Designing a nanobody against an I36 peptidase inhibitor

How does a binder grip a surface of short side chains, with little to bury and polar groups to satisfy? That is the problem posed by this site on a family I36 peptidase inhibitor from Actinomycetes.

Target: MLLATTATVGLGLAALPATAAPATGHTGVLNAGGACSSGNFCLYENSEYNENAGDHWRNLRASDKDFDNNNWRDAVGGDSGDGMNDETSSVKNRSGCTVALYQNADHKGDHTVFANGTYDAYLSNNKIGDNRASSAKFVC

Starting nanobody: QVQLQESGGGLVQAGGSLRLSCAASGSDGIPEYMGWYRQAPGKQREFVAISQRHRNTLAGSVKGRFTISRDNAKNTVYLQMNSLEPEDTAVYYCNVFDSGDLYWGQGTQVTVSA

Predicted complex (target, then binder):
Amino acid sequence: MLLATTATVGLGLAALPATAAPATGHTGVLNAGGACSSGNFCLYENSEYNENAGDHWRNLRASDKDFDNNNWRDAVGGDSGDGMNDETSSVKNRSGCTVALYQNADHKGDHTVFANGTYDAYLSNNKIGDNRASSAKFVC
Amino acid sequence: QVQLQESGGGLVQAGGSLRLSCAASGSDGIPEYMGWYRQAPGKQREFVAISQRHRNTLAGSVKGRFTISRDNAKNTVYLQMNSLEPEDTAVYYCNVFDSGDLYWGQGTQVTVSA
Repeated sequence: MLLATTATVGLGLAALPATAAPATGHTGVLNAGGACSSGNFCLYENSEYNENAGDHWRNLRASDKDFDNNNWRDAVGGDSGDGMNDETSSVKNRSGCTVALYQNADHKGDHTVFANGTYDAYLSNNKIGDNRASSAKFVC
Repeated sequence: QVQLQESGGGLVQAGGSLRLSCAASGSDGIPEYMGWYRQAPGKQREFVAISQRHRNTLAGSVKGRFTISRDNAKNTVYLQMNSLEPEDTAVYYCNVFDSGDLYWGQGTQVTVSA
């Protein structure tokens, strides 16, 4: 049966069987800065997955055609009020799908493709470039 | 329409080596990436290695033991597996991303005996 788990899981005491098993290359623990729960494509405002600076992040579970419609989350998961378009510097792909990041909205412009299970600490080393991502397309 | 032909699997004793190959035909030029995933009995398919045009990425659990390489003239990706352990036993699947689509091979069994 279809199970779009649209369930909004409250944090806090979510000792749920977290899908937070260590990713390839991994973390043994979901840390502040750099954590990426299984099932997500995780975007970070700063390089190195925010591990050395900053706390703005966003998780995606499906394609998003226009990052202008989204704000970063702050360290505790709240709305930061800071728009995320053209501000992504690193990513982790634990989504189960291949994800393409595009420079322009609507999956247009230059792009870089991230296979499931891969990470990239410096988008500046990619065709898409640092602080350029405006949309994401999932290919499952 | 990309078609994948995998080879090189088999039975090997712990500490041994195997080399897997996957040839892609029907691609429109050089695929964006080619790589390997594996699935052990009762487990989810997991990432092993991907070769992209400008870099290779290996799973942490196989770094230092496995190497991925690619022959773009033949659109073929190789997985060299050294120092194999029983935990590496799985069906290994070739994976190719080309022209916006994701393609999977049929899988080849790798069995590592103690």

Every structure and outcome here is computed, not measured. Numbering is sequential along each chain, not an antibody scheme. Replacements are always in the binder, and target residues are labelled as such. Each round modifies the current lead, initially the starting nanobody.

Round 1. Problem: E32 rests on target V113, R55 forms a salt bridge with target D120, and S99 has no steady partner. Is E32P's neighbourhood aside, E32->P + R55->I + S99->D predicted to strengthen or weaken the complex? Solution: Weaken it. No reliable pose emerges. Isoleucine cannot pair with aspartate, which may contribute.

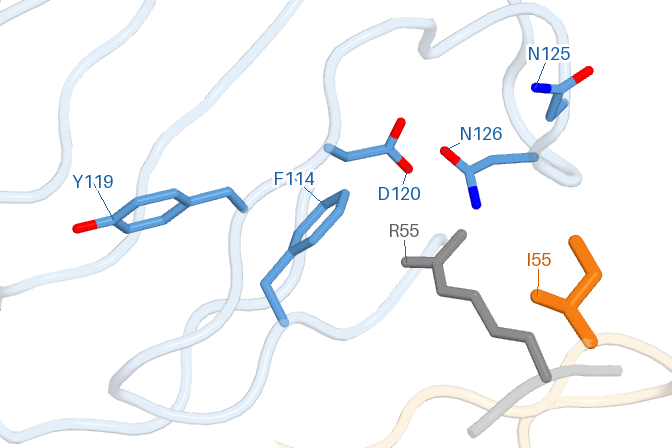
R55->I near target D120, N125 and N126, with the old side chain gray, the new orange and the target blue. Dashes in these pictures mark polar contacts in a single prediction; only those that persist from model to model count as bonds in the text.

Round 2. Problem: E32 and R55 have those same partners, while P31 has none. Does P31->I + E32->P + R55->I make a better predicted binder? Solution: No, a far worse one. Placement is again uncertain, and the two shared replacements cannot be judged separately.

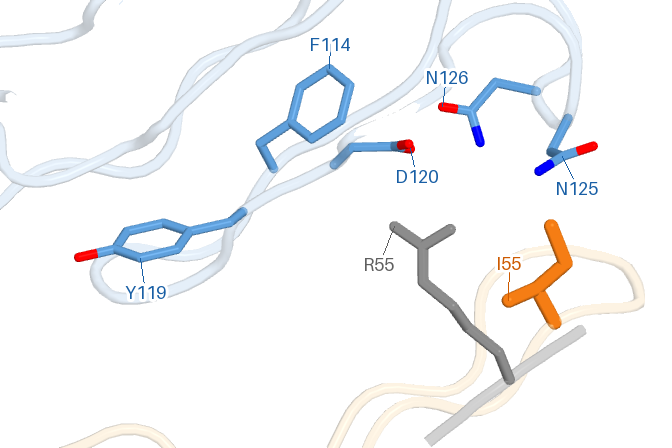
R55->I beside target Y119, D120 and N126.

Round 3. Problem: E32, Y33 and F97 all touch target V113. Y33 also hydrogen-bonds to target T98, F97 reaches target V139, and L58 is free. Is binding predicted to be better with E32->Q + Y33->L + L58->R + F97->D? Solution: No, much worse. No convincing pose remains, perhaps because two rings are lost and a charge faces nonpolar valines.

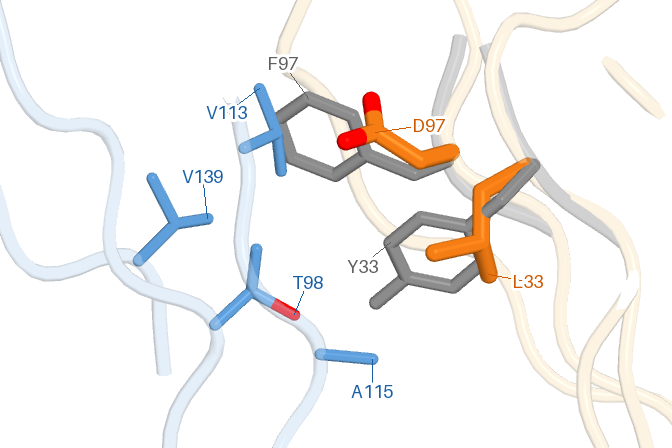
Y33->L + F97->D with target T98, V113 and V139.

Round 4. Problem: R53, L58 and D101 make no steady target contact. Does predicted binding survive R53->D + L58->F + D101->E intact? Solution: Yes, and it improves, giving a new lead. The pose shifts: D53 rests against target K127, E101 forms a salt bridge with target K137, and F58 stays free. Q52 gains packing on target T112 and V113, while Y33 and Y37 lose their hydrogen bonds. Acids facing lysines plausibly help, though no replacement is tested alone.

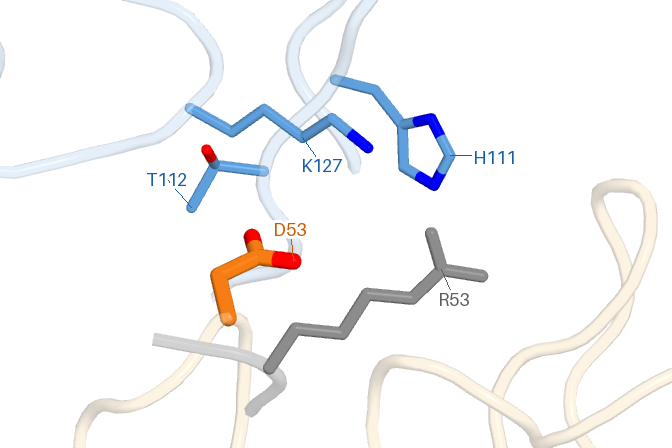
R53->D near target H111, T112 and K127.

Round 5. Problem: E32 now pairs with target K127 and E101 with target K137. Y33 touches target V113, and L102 lies on target T98 and V139. Against the current lead, does E32->P + Y33->H + E101->G + L102->F improve predicted binding? Solution: No, it declines sharply. The model finds no dependable pose. Losing the K137 pairing or altering the packing could be responsible.

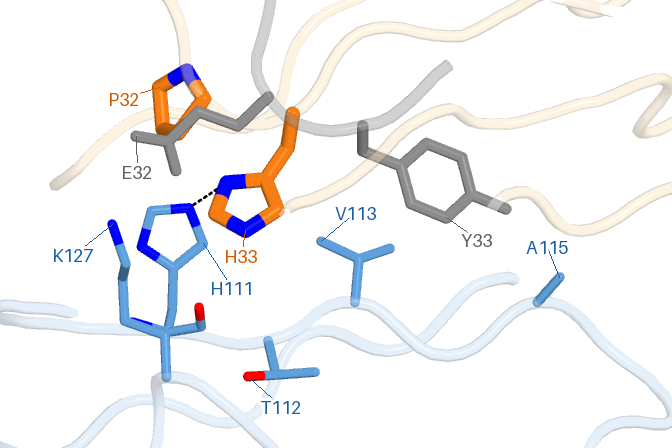
Y33->H + E32->P with target V113 and K127.

Round 6. Problem: E32 and D53 meet target K127, Y33 touches target V113, and F97 covers target A100, H111 and V113. Does E32->D + Y33->T + D53->P + F97->Y compromise predicted recognition? Solution: Yes, it does. In a shifted pose, D32 and T33 keep their partners, and Y97 adds target V139 and a hydrogen bond to target Y102. However, P53 leaves K127, Q52 leaves target T112, and R55 loses a hydrogen bond to target N125. These losses may outweigh the gains.

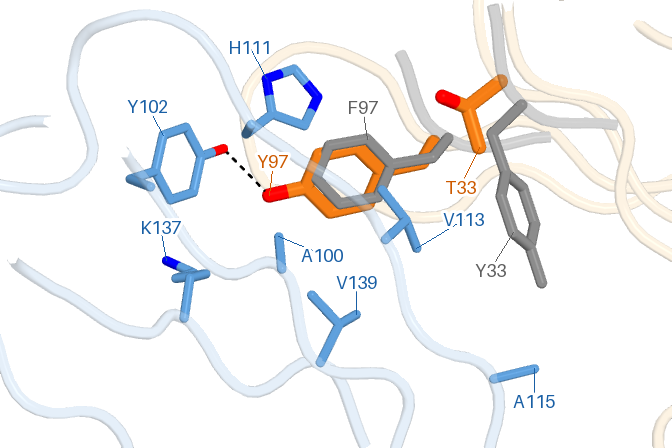
F97->Y + Y33->T with target A100, Y102, H111 and V113.

Round 7. Problem: I50 grazes target A115 and T118, R55 engages target D120, N125 and N126, and F58 and S99 are free. Is I50->H + R55->K + F58->Y + S99->E expected to strengthen or weaken the complex? Solution: Strengthen it, and this becomes the current lead. H50 brushes target V113 and A115, K55 keeps only a hydrogen bond to the N125 backbone, and Y58 and E99 stay free. F47 gains packing on A115, but the contacts do not clearly explain the improvement.

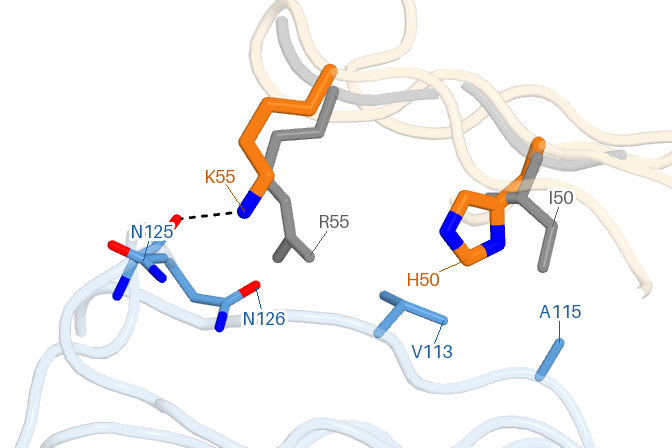
R55->K + I50->H near target V113, A115, N125 and N126.

Round 8. Problem: D53 touches target K127, F97 covers target A100, H111 and V113, and L102 lies on target T98 and V139. Does D53->S + F97->N + L102->I make a better predicted binder? Solution: No, a much poorer one. No trustworthy pose appears. Small, polar asparagine probably cannot cover the strands as a ring does.

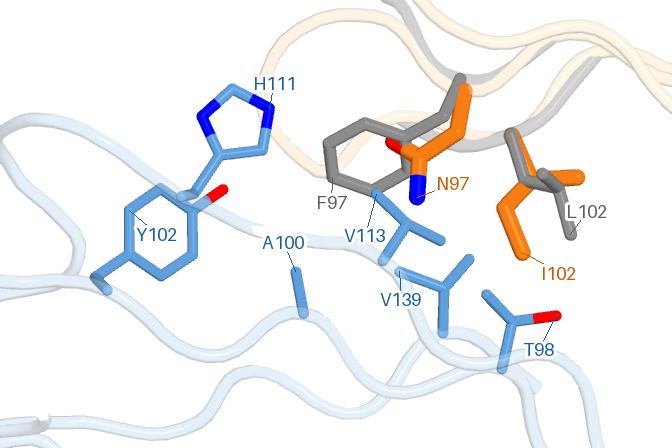
F97->N + L102->I with target T98, H111, V113 and V139.

Round 9. Problem: E32 skims target K127, the G100 backbone and E101 side chain hold target K137, and L102 covers target T98 and V139. Is modelled binding better with E32->S + G100->K + E101->H + L102->P? Solution: No, far worse. The pose is unresolved. Removing an acid and adding a lysine beside K137 may repel it, and proline may distort CDR3.

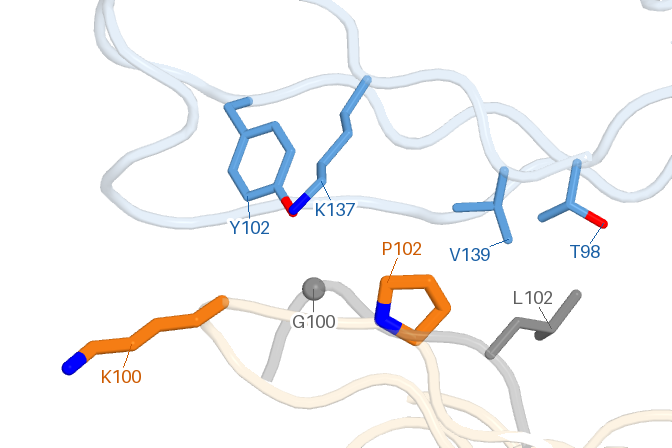
L102->P + G100->K near target T98, K137 and V139.

Round 10. Problem: Y33 touches target V113, G100 hydrogen-bonds to target K137, and L102 rests on target T98 and V139. Does predicted binding survive Y33->H + G100->I + L102->N intact? Solution: No, it weakens greatly. The binder finds no settled position. Isoleucine may forbid a backbone shape that glycine allows, and asparagine suits valine poorly.

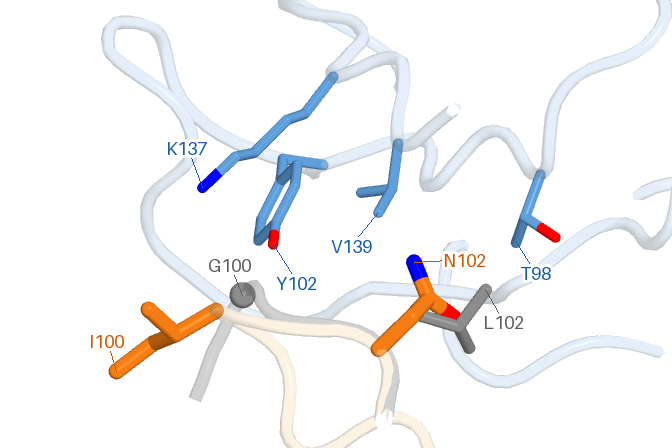
L102->N + G100->I near target T98, K137 and V139.

Round 11. Problem: Y33 and F97 share target V113, and D53 meets target K127. Against the current lead, does Y33->V + D53->N + F97->M improve predicted binding? Solution: No, it falls steeply. With no firm pose, the cause is unclear. Both rings and a charge go together, but the result hints that hydrophobicity alone is insufficient.

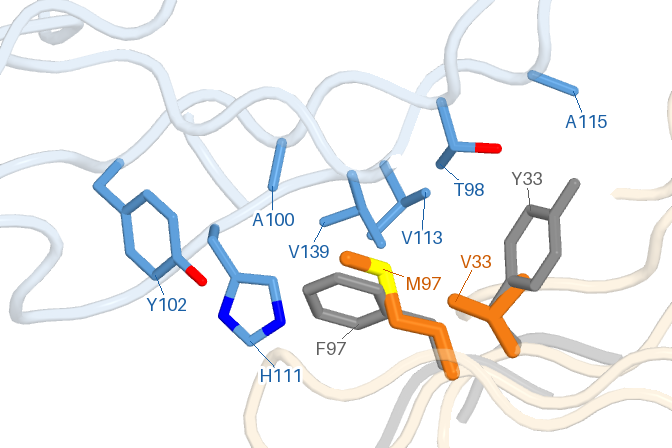
F97->M + Y33->V with target A100, H111 and V113.

Round 12. Problem: E32 grazes target K127 and D53 rests on it. H50 brushes target V113 and A115, and K55 hydrogen-bonds to target N125. Does E32->P + H50->I + D53->S + K55->I compromise predicted recognition? Solution: Yes, severely. P32 and S53 have no steady partners, while I50 only skims A115 and I55 only skims N125. Losing CDR2's polar hold on this target loop is a likely cause.

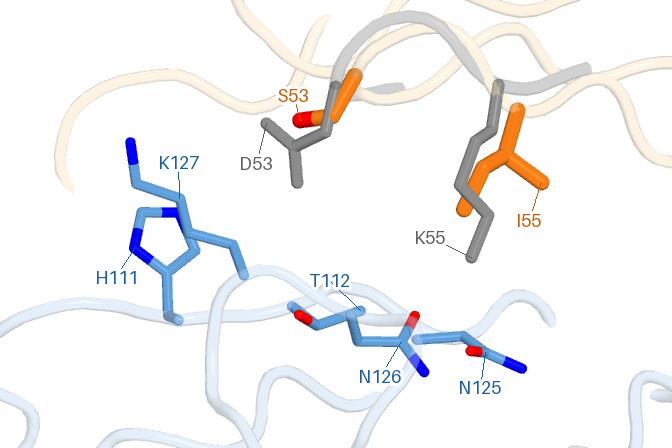
K55->I + D53->S near target N125, N126 and K127.

Round 13. Problem: Q52 lies on target T112 and V113, hydrogen-bonding to the latter's backbone. F97 also covers V113, and L102 touches target T98 and V139. Is Q52->M + F97->K + L102->Y predicted to strengthen or weaken the complex? Solution: Weaken it greatly. No credible pose results. Methionine lacks glutamine's amide and lysine brings charge to a largely nonpolar patch, so either may hurt.

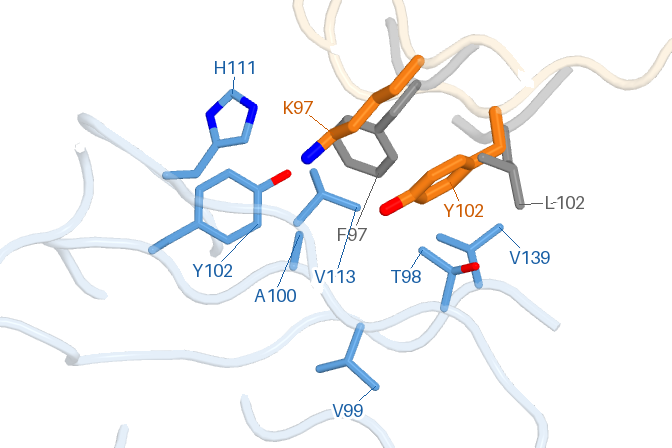
F97->K + L102->Y with target A100, H111, V113 and V139.

Round 14. Problem: G29 and H54 lack steady partners, and E32 only grazes target K127. Does G29->V + E32->P + H54->G make a better predicted binder? Solution: Yes, and it becomes the current lead. None of the new residues steadily touches the target, so contacts offer no explanation, though loop shape might. E32->P is tolerated here, which cautions against blaming it for earlier losses.

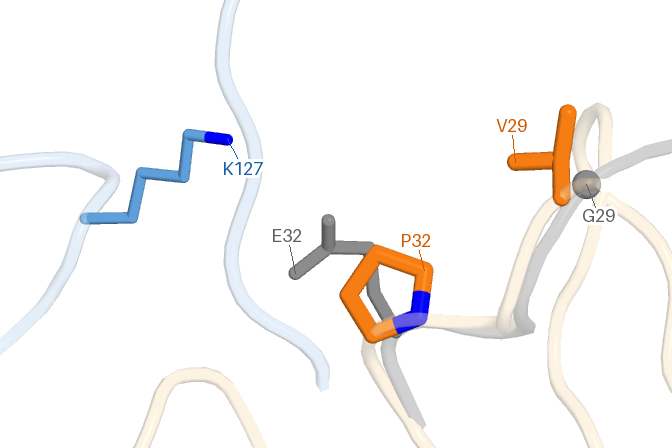
E32->P + G29->V with target K127.

Round 15. Problem: Y33 touches target V113, T57 brushes target T118, and G100 hydrogen-bonds to target K137. Is binding expected to be better with Y33->W + T57->H + G100->P? Solution: No, far worse. The pose cannot be assigned reliably. Tryptophan may crowd the strand, and proline may bend CDR3 away from K137.

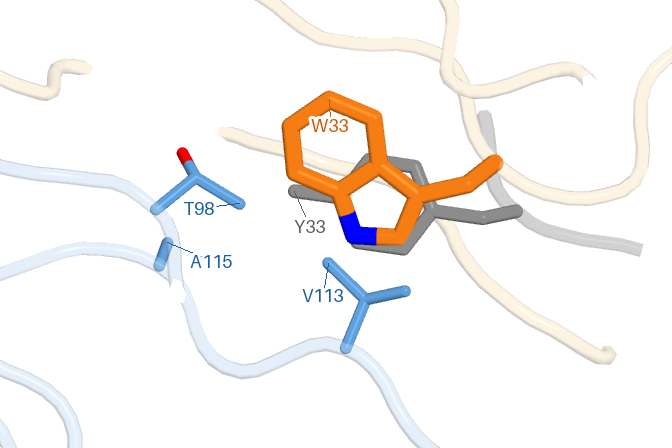
Y33->W near target T98, V113 and A115.

Round 16. Problem: D53 meets target K127, and K55 now forms a salt bridge with target D120. F97 covers target A100, H111 and V113, and L102 covers target T98 and V139. Does predicted binding survive D53->V + K55->P + F97->Y + L102->F intact? Solution: No, it drops sharply. No secure pose is found. Since Y97 fits in round 6, the lost CDR2 charges or bulkier F102 seem likelier causes.

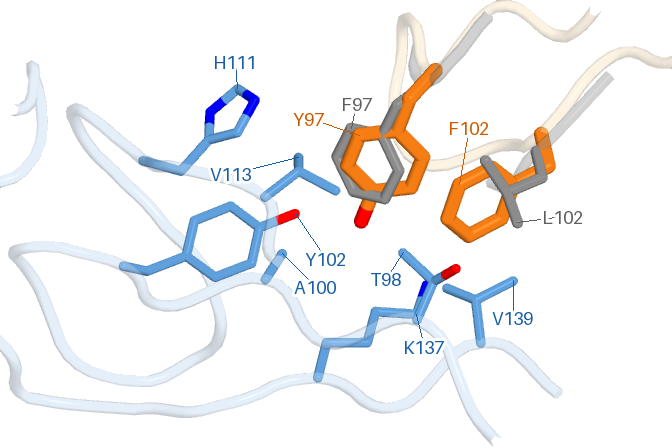
F97->Y + L102->F with target T98, A100, V113 and V139.

The best design comes from round 14 and also carries the replacements of rounds 4 and 7. It is predicted to bind far better than the start, with a moderately confident interface.

Final nanobody: QVQLQESGGGLVQAGGSLRLSCAASGSDVIPPYMGWYRQAPGKQREFVAHSQDGKNTYAGSVKGRFTISRDNAKNTVYLQMNSLEPEDTAVYYCNVFDEGELYWGQGTQVTVSA

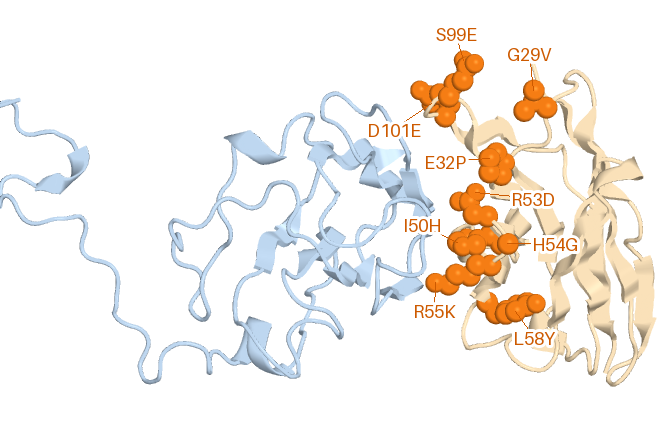
The final complex, target pale blue and binder pale orange, with side chains that differ from the start as orange spheres.

What does this target want? The predictions favor aromatic and aliphatic cover for its strands: Y33 on target V113, F97 on target A100, H111 and V113, L102 on target T98 and V139, and F47 on target A115 and T118. Hydrogen bonds accompany this packing, from Q52 to the target V113 backbone and Y37 to target T98. Around it they favor complementary charges: D53 by target K127, K55 by target D120, and E101 by target K137, which the backbone of G100 also holds.

They disfavor designs that remove the ring at binder position 97, put isoleucine or proline at 55, drop the acids at 53 or 101, or replace Y33, G100 or L102. Because replacements always come in groups, each preference remains an inference.